Our target is a DUF4258 domain-containing protein from Pseudomonadota. The site we are looking at spans helices, strands and a loop, and it is rich in arginine and lysine, with aromatic side chains among them.

Here is the target's sequence: MDFSDAIFSEHAKSEAERRDIPEDVIRQCLSRPSLVRNVRSGRVVVQREIAFGDPPRHYLLRIFVDIDRSPPRVVTVYRTSKIAKYIGAP

And here is the starting design, a helical minibinder of 88 residues: GELIDEDDLEEALAEIYVELSDAGGREIAHKALRSLREELSKRGLRRYSFRELRRLALEAAREHYPNPKRLIRFARAIIRVFRRLARR

Computed backbone of the complex, before any changes:
């Protein structure tokens, strides 16, 4: 699945900047997600593991995307070190 | 209830924004999130429960949007978020 044509809302840009998440990292996740989960009708969360920081640590990037519009819209983004919480098997 | 950490906080803040933007619009959601972050900063708490975070989110929204009709939709959205998050 490929969400690389998604546009960023102003809120998503502000949150990415505040969290120091580079836009190119977000776009790579949008183009090559590891996992996509439905949040509700018309909205997904797009996920990919990333390395971030100095020294690098593993995080899960979570990107909320509205797909019931064209182009899709990135609603917000954050990262978490709790990778197993979101992509671990039951 | 159980205490949350910084990662759980970031999840809750994102979920609050997502739900509030659907219920009351992105501007209200953005302002509520900003007020909540300011309140958390003032308290200096290292940890608190989802229930406490929910209450602080409702207070932050009320502080900025005293219109009762709009606030009711906003409050219902916040309650929905925290019920969903508490089950995780």
């Amino acid at each position: 699945m490929d969400f690389s044509d998604a546009i960023f809302s102003e809120h998503a840009k502000s949150e990415a900047e505040r969290r120091d998440i580079p836009e190119d990292v977000i776009r790579q996740c949008l183009s090559r997600p590891s996992l996509v989960r439905n949040v509700r009708s018309g909205r997904v969360v797009v996920q990919r593991e990333i390395a971030f920081g100095d020294p690098p640590r593993h995080y899960l990037l979570r990107i909320f995307v509205d797909i019931d519009r064209s182009p899709p819209r990135v609603v917000t983004v954050y990262r978490t070190s709790k990778i197993a919480k979101y992509i671990g098997a039951p | 209830g159980e205490l949350i950490d910084e990662d759980d906080l970031e999840e809750a803040l994102a979920e609050i924004y997502v739900e509030l933007s659907d219920a009351g619009g992105r501007e209200i959601a953005h302002k509520a999130l900003r007020s909540l972050r300011e309140e958390l900063s003032k308290r200096g708490l290292r940890r608190y429960s989802f229930r406490e975070l929910r209450r602080l989110a409702l207070e932050a929204a009320r502080e900025h949007y005293p219109n009762p009709k709009r606030l009711i939709r906003f409050a219902r959205a916040i309650i929905r978020v925290f019920r969903r998050l508490a089950r995780r």

All the structures and effects we discuss come from computation, and none has been measured in an experiment. The binder lays its first helix across the site, with its second helix alongside. Each variant is built on the working design, the best one so far, and compared with it.

We begin with Glu11Asp in the binder's first helix. The glutamate rests against the target's Tyr78 and Tyr86, hydrogen bonds to the latter and forms a salt bridge with Lys85. The variant is predicted to bind worse. Aspartate keeps the tyrosine contacts and finds a hydrogen bond to the target's Thr80, but the salt bridge goes, as does a bond from the binder's Asp7 to the backbone of the target's Ser81. The shorter side chain probably disturbs this polar network, and we keep glutamate.

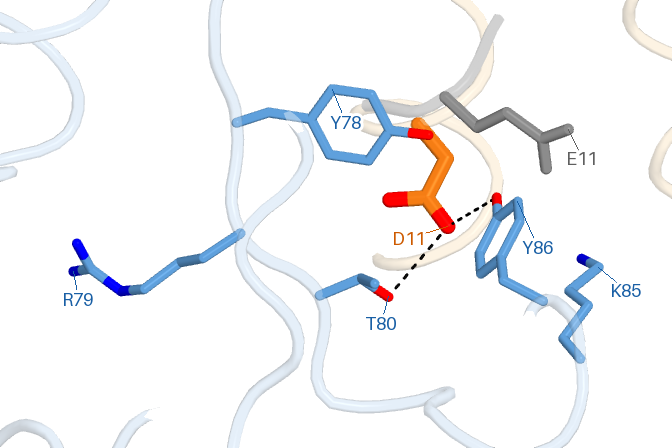
Glu11Asp near the target's Tyr78, Thr80, Lys85 and Tyr86, with the old side chain in gray, the new one in orange and target residues in blue. In every panel, a dashed line is a polar contact in that particular model; the text follows the consensus of the predictions, so the two can differ.

Leu36Phe changes a residue in the binder's second helix that has no lasting contact with the target. This mutation is expected to help, and it enters the working design. Phenylalanine makes no steady contact either, although the binder's Glu10 gains a backbone hydrogen bond with the target's Arg19. Any benefit seems indirect, perhaps through the way the binder's helices settle together.

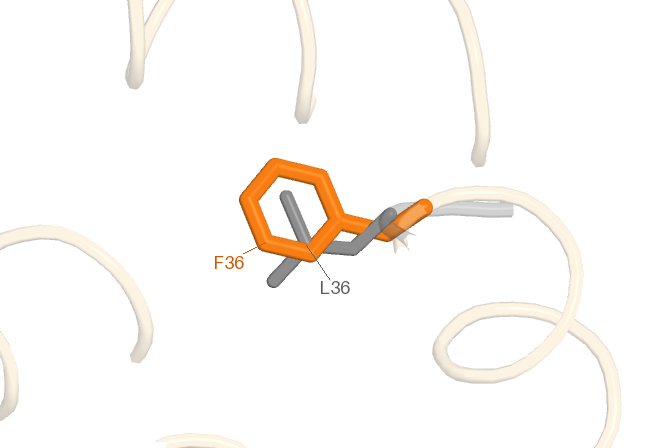
Leu36Phe, with no target residue close enough to be shown.

Back in the first helix, Ala14Phe replaces a methyl group that sits against the target's Tyr78. The change is computed to be strongly unfavorable, and no reliable binding arrangement emerges. A plausible reading is that the helix lies too close to the target here to admit a ring. Alanine stays.

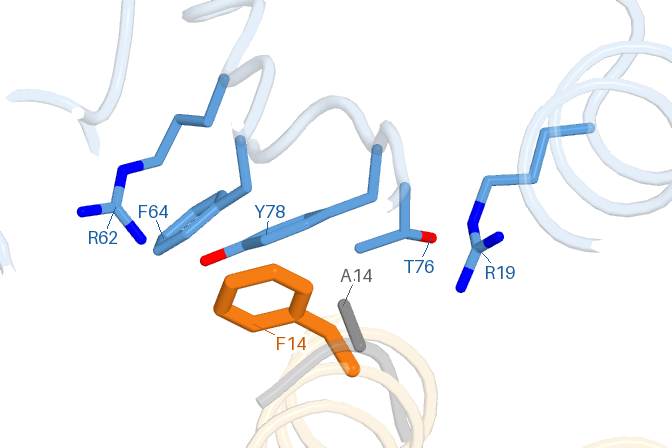
Ala14Phe among the target's Arg19, Phe64, Thr76 and Tyr78.

Now consider Arg37Phe in the second helix. The binder's arginine lies against the target's Arg18, despite their like charges. The variant is predicted to bind more weakly and is set aside. Phenylalanine holds no steady contact with the target, so the touch of a long, flexible side chain may be worth more than the repulsion costs.

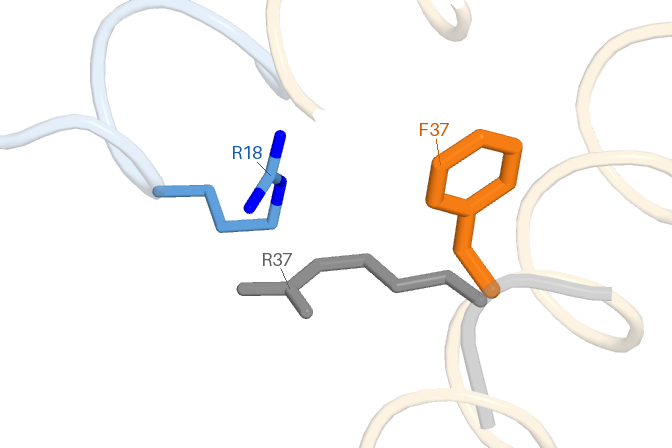
Arg37Phe beside the target's Arg18.

With Glu11Phe we return to the binder glutamate that touches the target's Tyr78 and Tyr86 and pairs with Lys85. Predicted binding is about the same, so the working design stands. The ring keeps both tyrosine contacts and gives up the salt bridge, while the binder's Asp8 takes over Lys85 and hydrogen bonds to Tyr86. That substitution by a neighbor, which does not appear with Glu11Asp, may explain the tolerance.

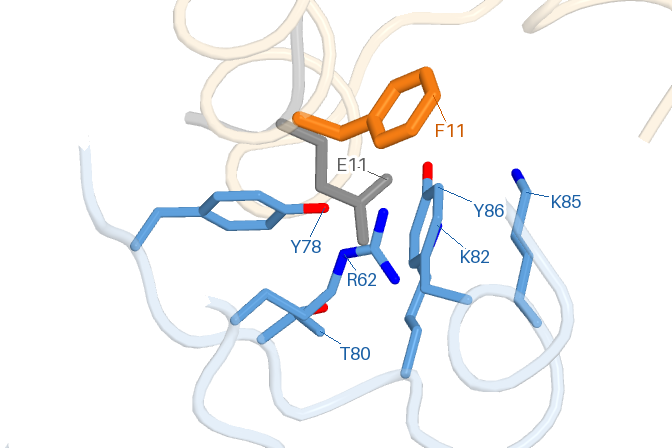
Glu11Phe with the target's Tyr78, Lys82, Lys85 and Tyr86.

The next variant combines Glu10Ser and Arg37Tyr. The binder's Glu10 forms salt bridges with the target's Arg18 and Arg19, while its Arg37 leans on Arg18. Together the mutations are expected to hurt, and neither is kept. Serine hydrogen bonds to Arg19 and touches the target's Tyr78, and the new tyrosine still meets Arg18, but the salt bridges are gone. Losing the acid is a likely cause, though we cannot separate the two changes.

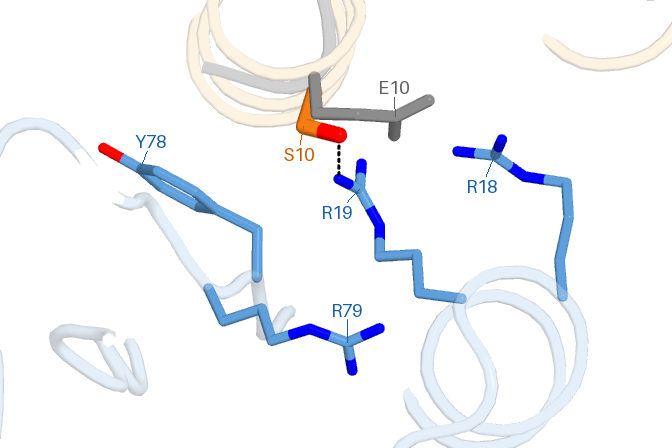
Glu10Ser facing the target's Arg18, Arg19 and Tyr78.

Ser21Lys alters a serine in the binder's first helix that hydrogen bonds to the target's Arg43. It is computed to be roughly neutral and is not carried forward. Lysine pairs with the target's Asp66 and touches Val75, but it also brings positive charge close to Arg43. The gains and costs appear to cancel.

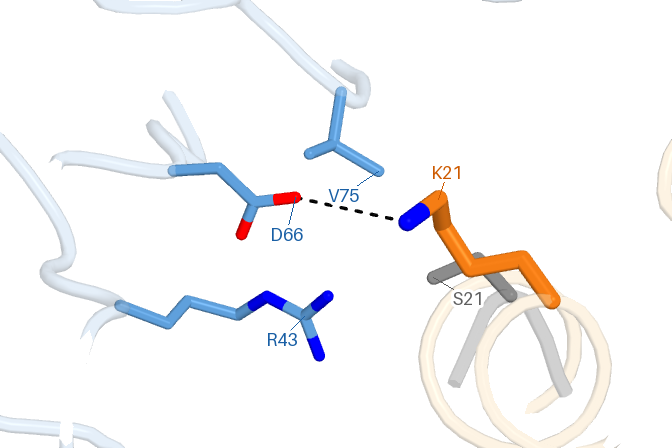
Ser21Lys near the target's Arg43, Asp66 and Val75.

We then pair Glu15Ser with His30Ala. The binder's Glu15 only grazes the target's Arg62, Tyr78 and Tyr86, and its His30, in the second helix, hydrogen bonds to the target's His11. Little change in binding is predicted, and we keep the original residues. Serine makes no steady contact and alanine just brushes His11, which suggests that neither original side chain is essential.

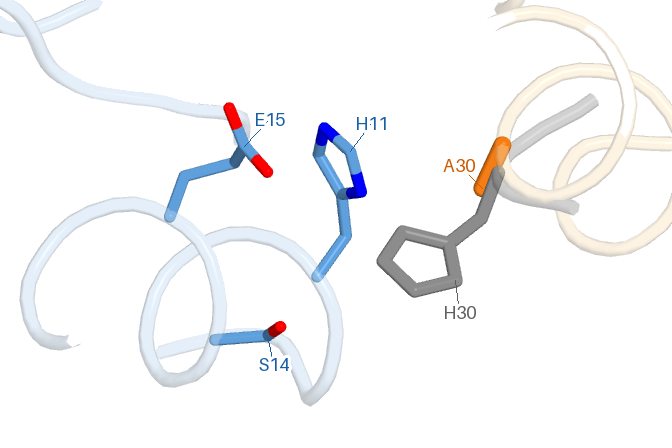
His30Ala opposite the target's His11, Ser14 and Glu15.

His30Tyr replaces the same binder histidine, the hydrogen-bonding partner of the target's His11. This variant is predicted to bind worse, so histidine remains. Tyrosine rests against His11 without the hydrogen bond, and the binder's Asp7 and Glu10 lose contacts with the target's Lys82 and Arg19, respectively. Since the alanine variant also lacks that bond, the likelier problem is a larger ring nudging the binder out of position.

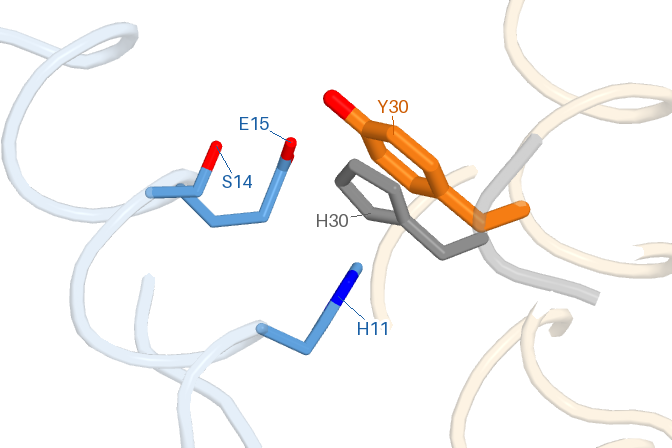
His30Tyr opposite the target's His11, Ser14 and Glu15.

Glu11Tyr and Tyr17Ala come together, both in the first helix. The binder's Glu11 engages the target's Tyr78, Tyr86 and Lys85, while its Tyr17 lies against the target's His11 and Val75. The pair is computed to be highly unfavorable and is dropped. The complex can no longer be modelled with confidence. Because position 11 tolerates phenylalanine, suspicion falls on the lost ring at 17, but this variant cannot settle the matter.

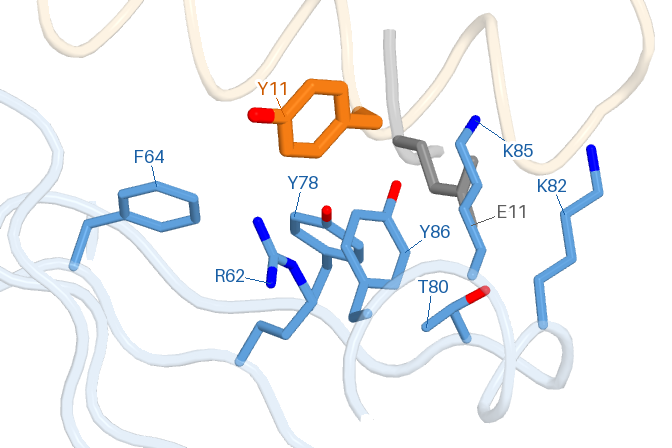
Glu11Tyr surrounded by the target's Tyr78, Thr80, Lys85 and Tyr86.

Tyr17Leu changes only the binder tyrosine that spans the target's His11 and Val75. We get a variant predicted to bind much more weakly, and tyrosine stays. Leucine still touches His11 but misses Val75, and the binder's Asp7 and Glu10 again lose contacts. A greasy side chain alone seems insufficient here, perhaps because it lacks tyrosine's reach and shape.

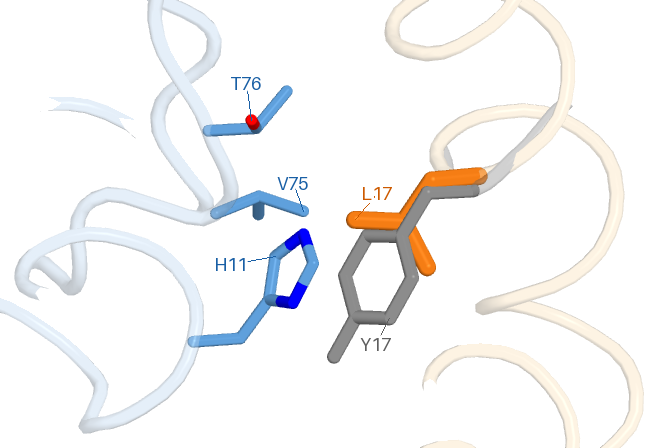
Tyr17Leu near the target's His11, Val75 and Thr76.

Near the start of the first helix, Asp8Thr replaces an acid that forms a salt bridge with the target's Lys82. The variant is predicted to bind better and becomes the working design. Threonine hydrogen bonds to the same lysine. This stretch of the binder is crowded with acids, so removing one might ease repulsion among them, though the contacts alone do not explain the gain.

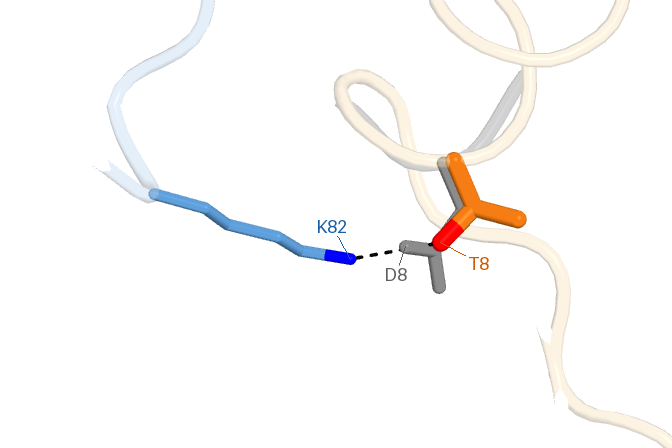
Asp8Thr beside the target's Lys82.

Next come Val18Leu and Ala86Leu. The binder's Val18 touches the target's Arg43 and Phe64 and makes a backbone hydrogen bond with Arg43, while its Ala86, in the fourth helix, has no steady target contact. This combination is predicted to bind more tightly, and both mutations are carried forward. Leu18 loses the hydrogen bond but keeps both neighbors and extends to the target's Val75 and Thr76. The binder's Leu86 remains without a steady contact. Fuller coverage of the strands is an appealing explanation, but neither mutation is tested alone.

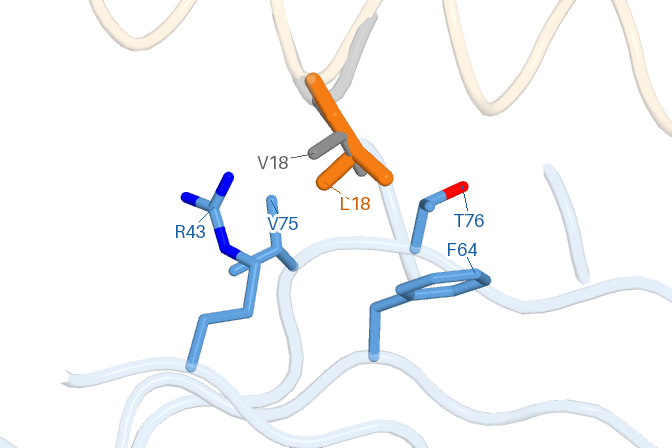
Val18Leu against the target's Arg43, Phe64, Val75 and Thr76.

Now we take Tyr17Phe with Ser21Thr. The binder's Tyr17 contacts the target's His11 and Val75, and its Ser21 now only skims Val75. The two are expected to hurt, leaving the working design as it is. Phenylalanine keeps both of tyrosine's partners, threonine makes no steady contact, and the binder's Glu10 slips off the target's Tyr78. Either mutation could be responsible.

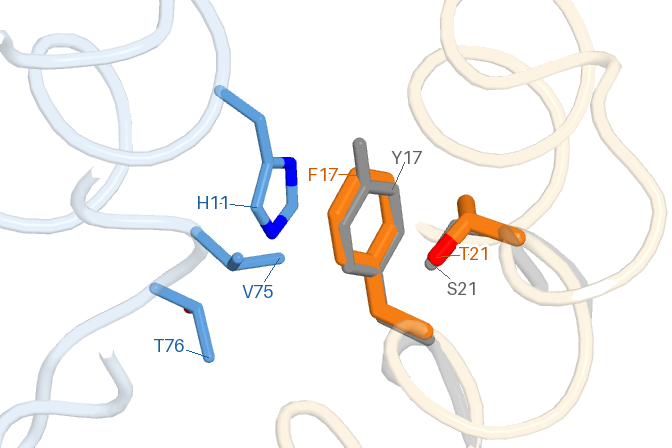
Tyr17Phe and Ser21Thr near the target's His11, Val75 and Thr76.

Tyr17Phe by itself removes just the hydroxyl from the binder ring that meets the target's His11 and Val75. Binding is predicted to be far worse, and the mutation is not adopted. The ring keeps both contacts, while the binder's Glu10 again leaves the target's Tyr78. The hydroxyl has no evident hydrogen bond to the target, so the contacts do not account for so large a penalty.

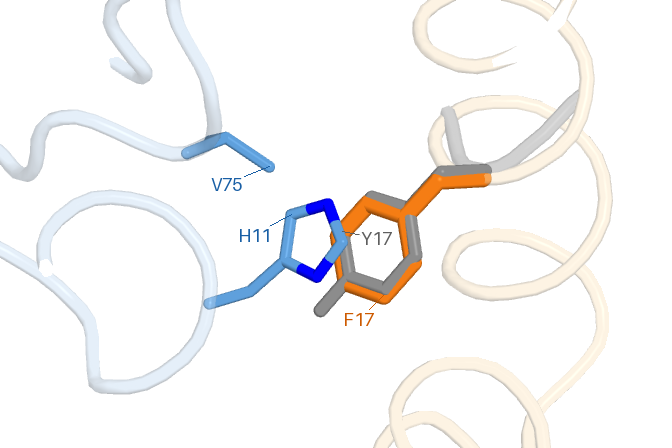
Tyr17Phe with the target's His11 and Val75.

Another variant joins Tyr17Phe to His30Ser. Both original binder residues meet the target's His11, the tyrosine by resting on it and the histidine by a hydrogen bond. Here the computed effect is about neutral, and the working design is unchanged. Phenylalanine holds His11 and Val75, serine both touches and hydrogen bonds to His11, and the binder's Arg34 gains a bond to the target's Ser14. A smaller neighbor may give phenylalanine room to settle, so the cost of losing the hydroxyl seems to depend on context.

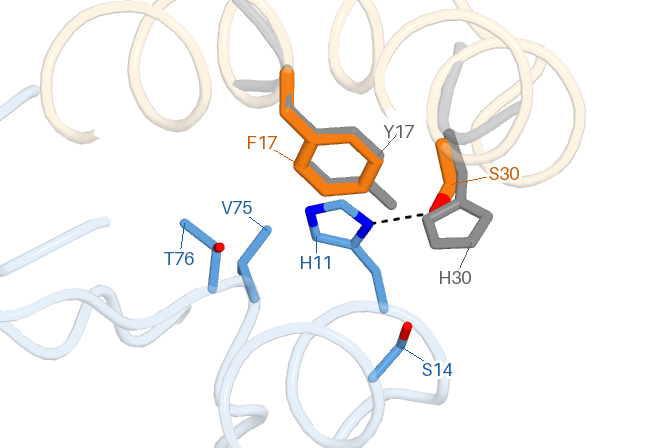
Tyr17Phe and His30Ser around the target's His11, Ser14 and Val75.

What about His30Ser alone, replacing the binder histidine bonded to the target's His11? It is expected neither to help nor to hurt, so we retain histidine. Serine preserves the hydrogen bond and sits against His11, apparently doing the same job. Its benefit therefore shows only alongside Phe17.

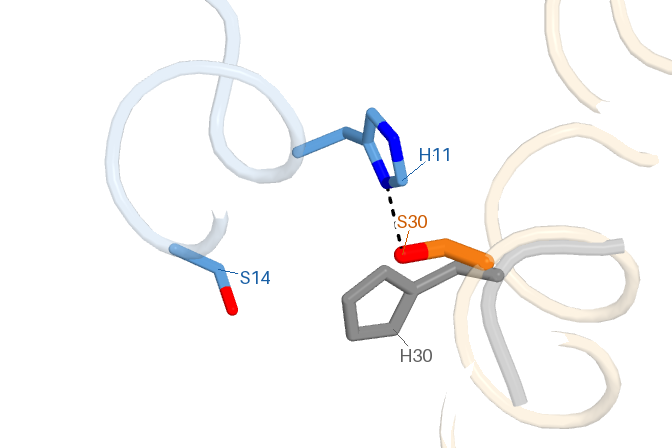
His30Ser near the target's His11 and Ser14.

Tyr17Asn puts a short amide in place of the binder ring that lies on the target's His11 and Val75. The result is computed to be very unfavorable, and we keep tyrosine. Asparagine makes no steady target contact, and the binder's Asp7 and Glu10 lose some of theirs. Polarity without the ring appears unable to hold this part of the interface.

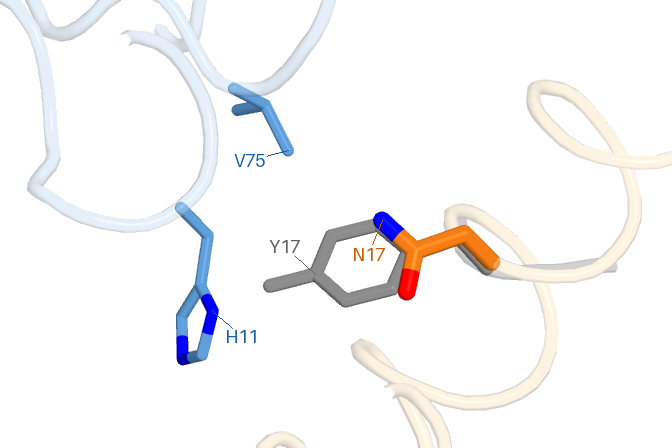
Tyr17Asn near the target's His11 and Val75.

Glu10His changes the binder acid that bridges to the target's Arg18 and Arg19 and touches Tyr78, close to the target's Glu15. The variant is predicted to bind far more weakly and is not kept. Histidine hydrogen bonds to Arg19 and still touches it and Tyr78, but the salt bridges disappear. As the serine variant also hints, negative charge is probably what these arginines need.

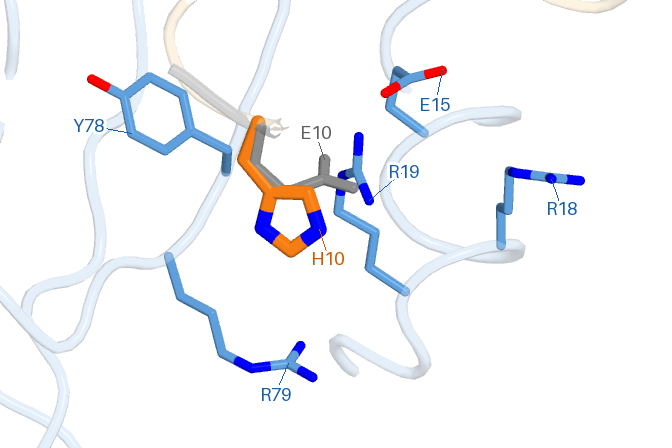
Glu10His among the target's Glu15, Arg18, Arg19 and Tyr78.

The best design overall carries Asp8Thr, Val18Leu, Leu36Phe and Ala86Leu. It is predicted to bind far better than the starting design, and its interface is modelled with confidence.

Here is its sequence: GELIDEDTLEEALAEIYLELSDAGGREIAHKALRSFREELSKRGLRRYSFRELRRLALEAAREHYPNPKRLIRFARAIIRVFRRLLRR

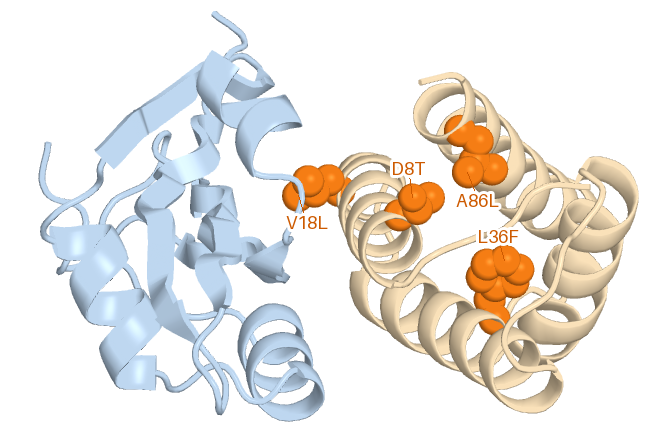
The final complex, with the target in pale blue, the binder in pale orange and the side chains that differ from the start as orange spheres.

So what does this target want? The predictions favor a helix with well-placed acids around a close-fitting hydrophobic center. On the binder, Glu10 serves the target's Arg18 and Arg19, and Glu11 serves Lys85 and the nearby tyrosines, although phenylalanine is tolerated at 11. The binder's Asp5, Glu6, Asp7 and Asp22 add polar contacts that these variants leave untested, while position 8 does better with neutral threonine than with aspartate.

In the center, the predictions favor a small residue at binder position 14 against the target's Tyr78, and tyrosine at 17 across His11 and Val75. They also favor leucine at 18 over the target's Phe64 and its neighbors, with the caveat that it arrives together with the binder's Leu86. In the second helix, histidine or serine suits position 30, arginine is preferred at 37, and phenylalanine at 36 seems to help indirectly. They argue against a bulky ring at 14, tyrosine at 30, phenylalanine at 37, shortening the acid at 11, removing the charge at 10 and, consistently, giving up the aromatic ring at 17.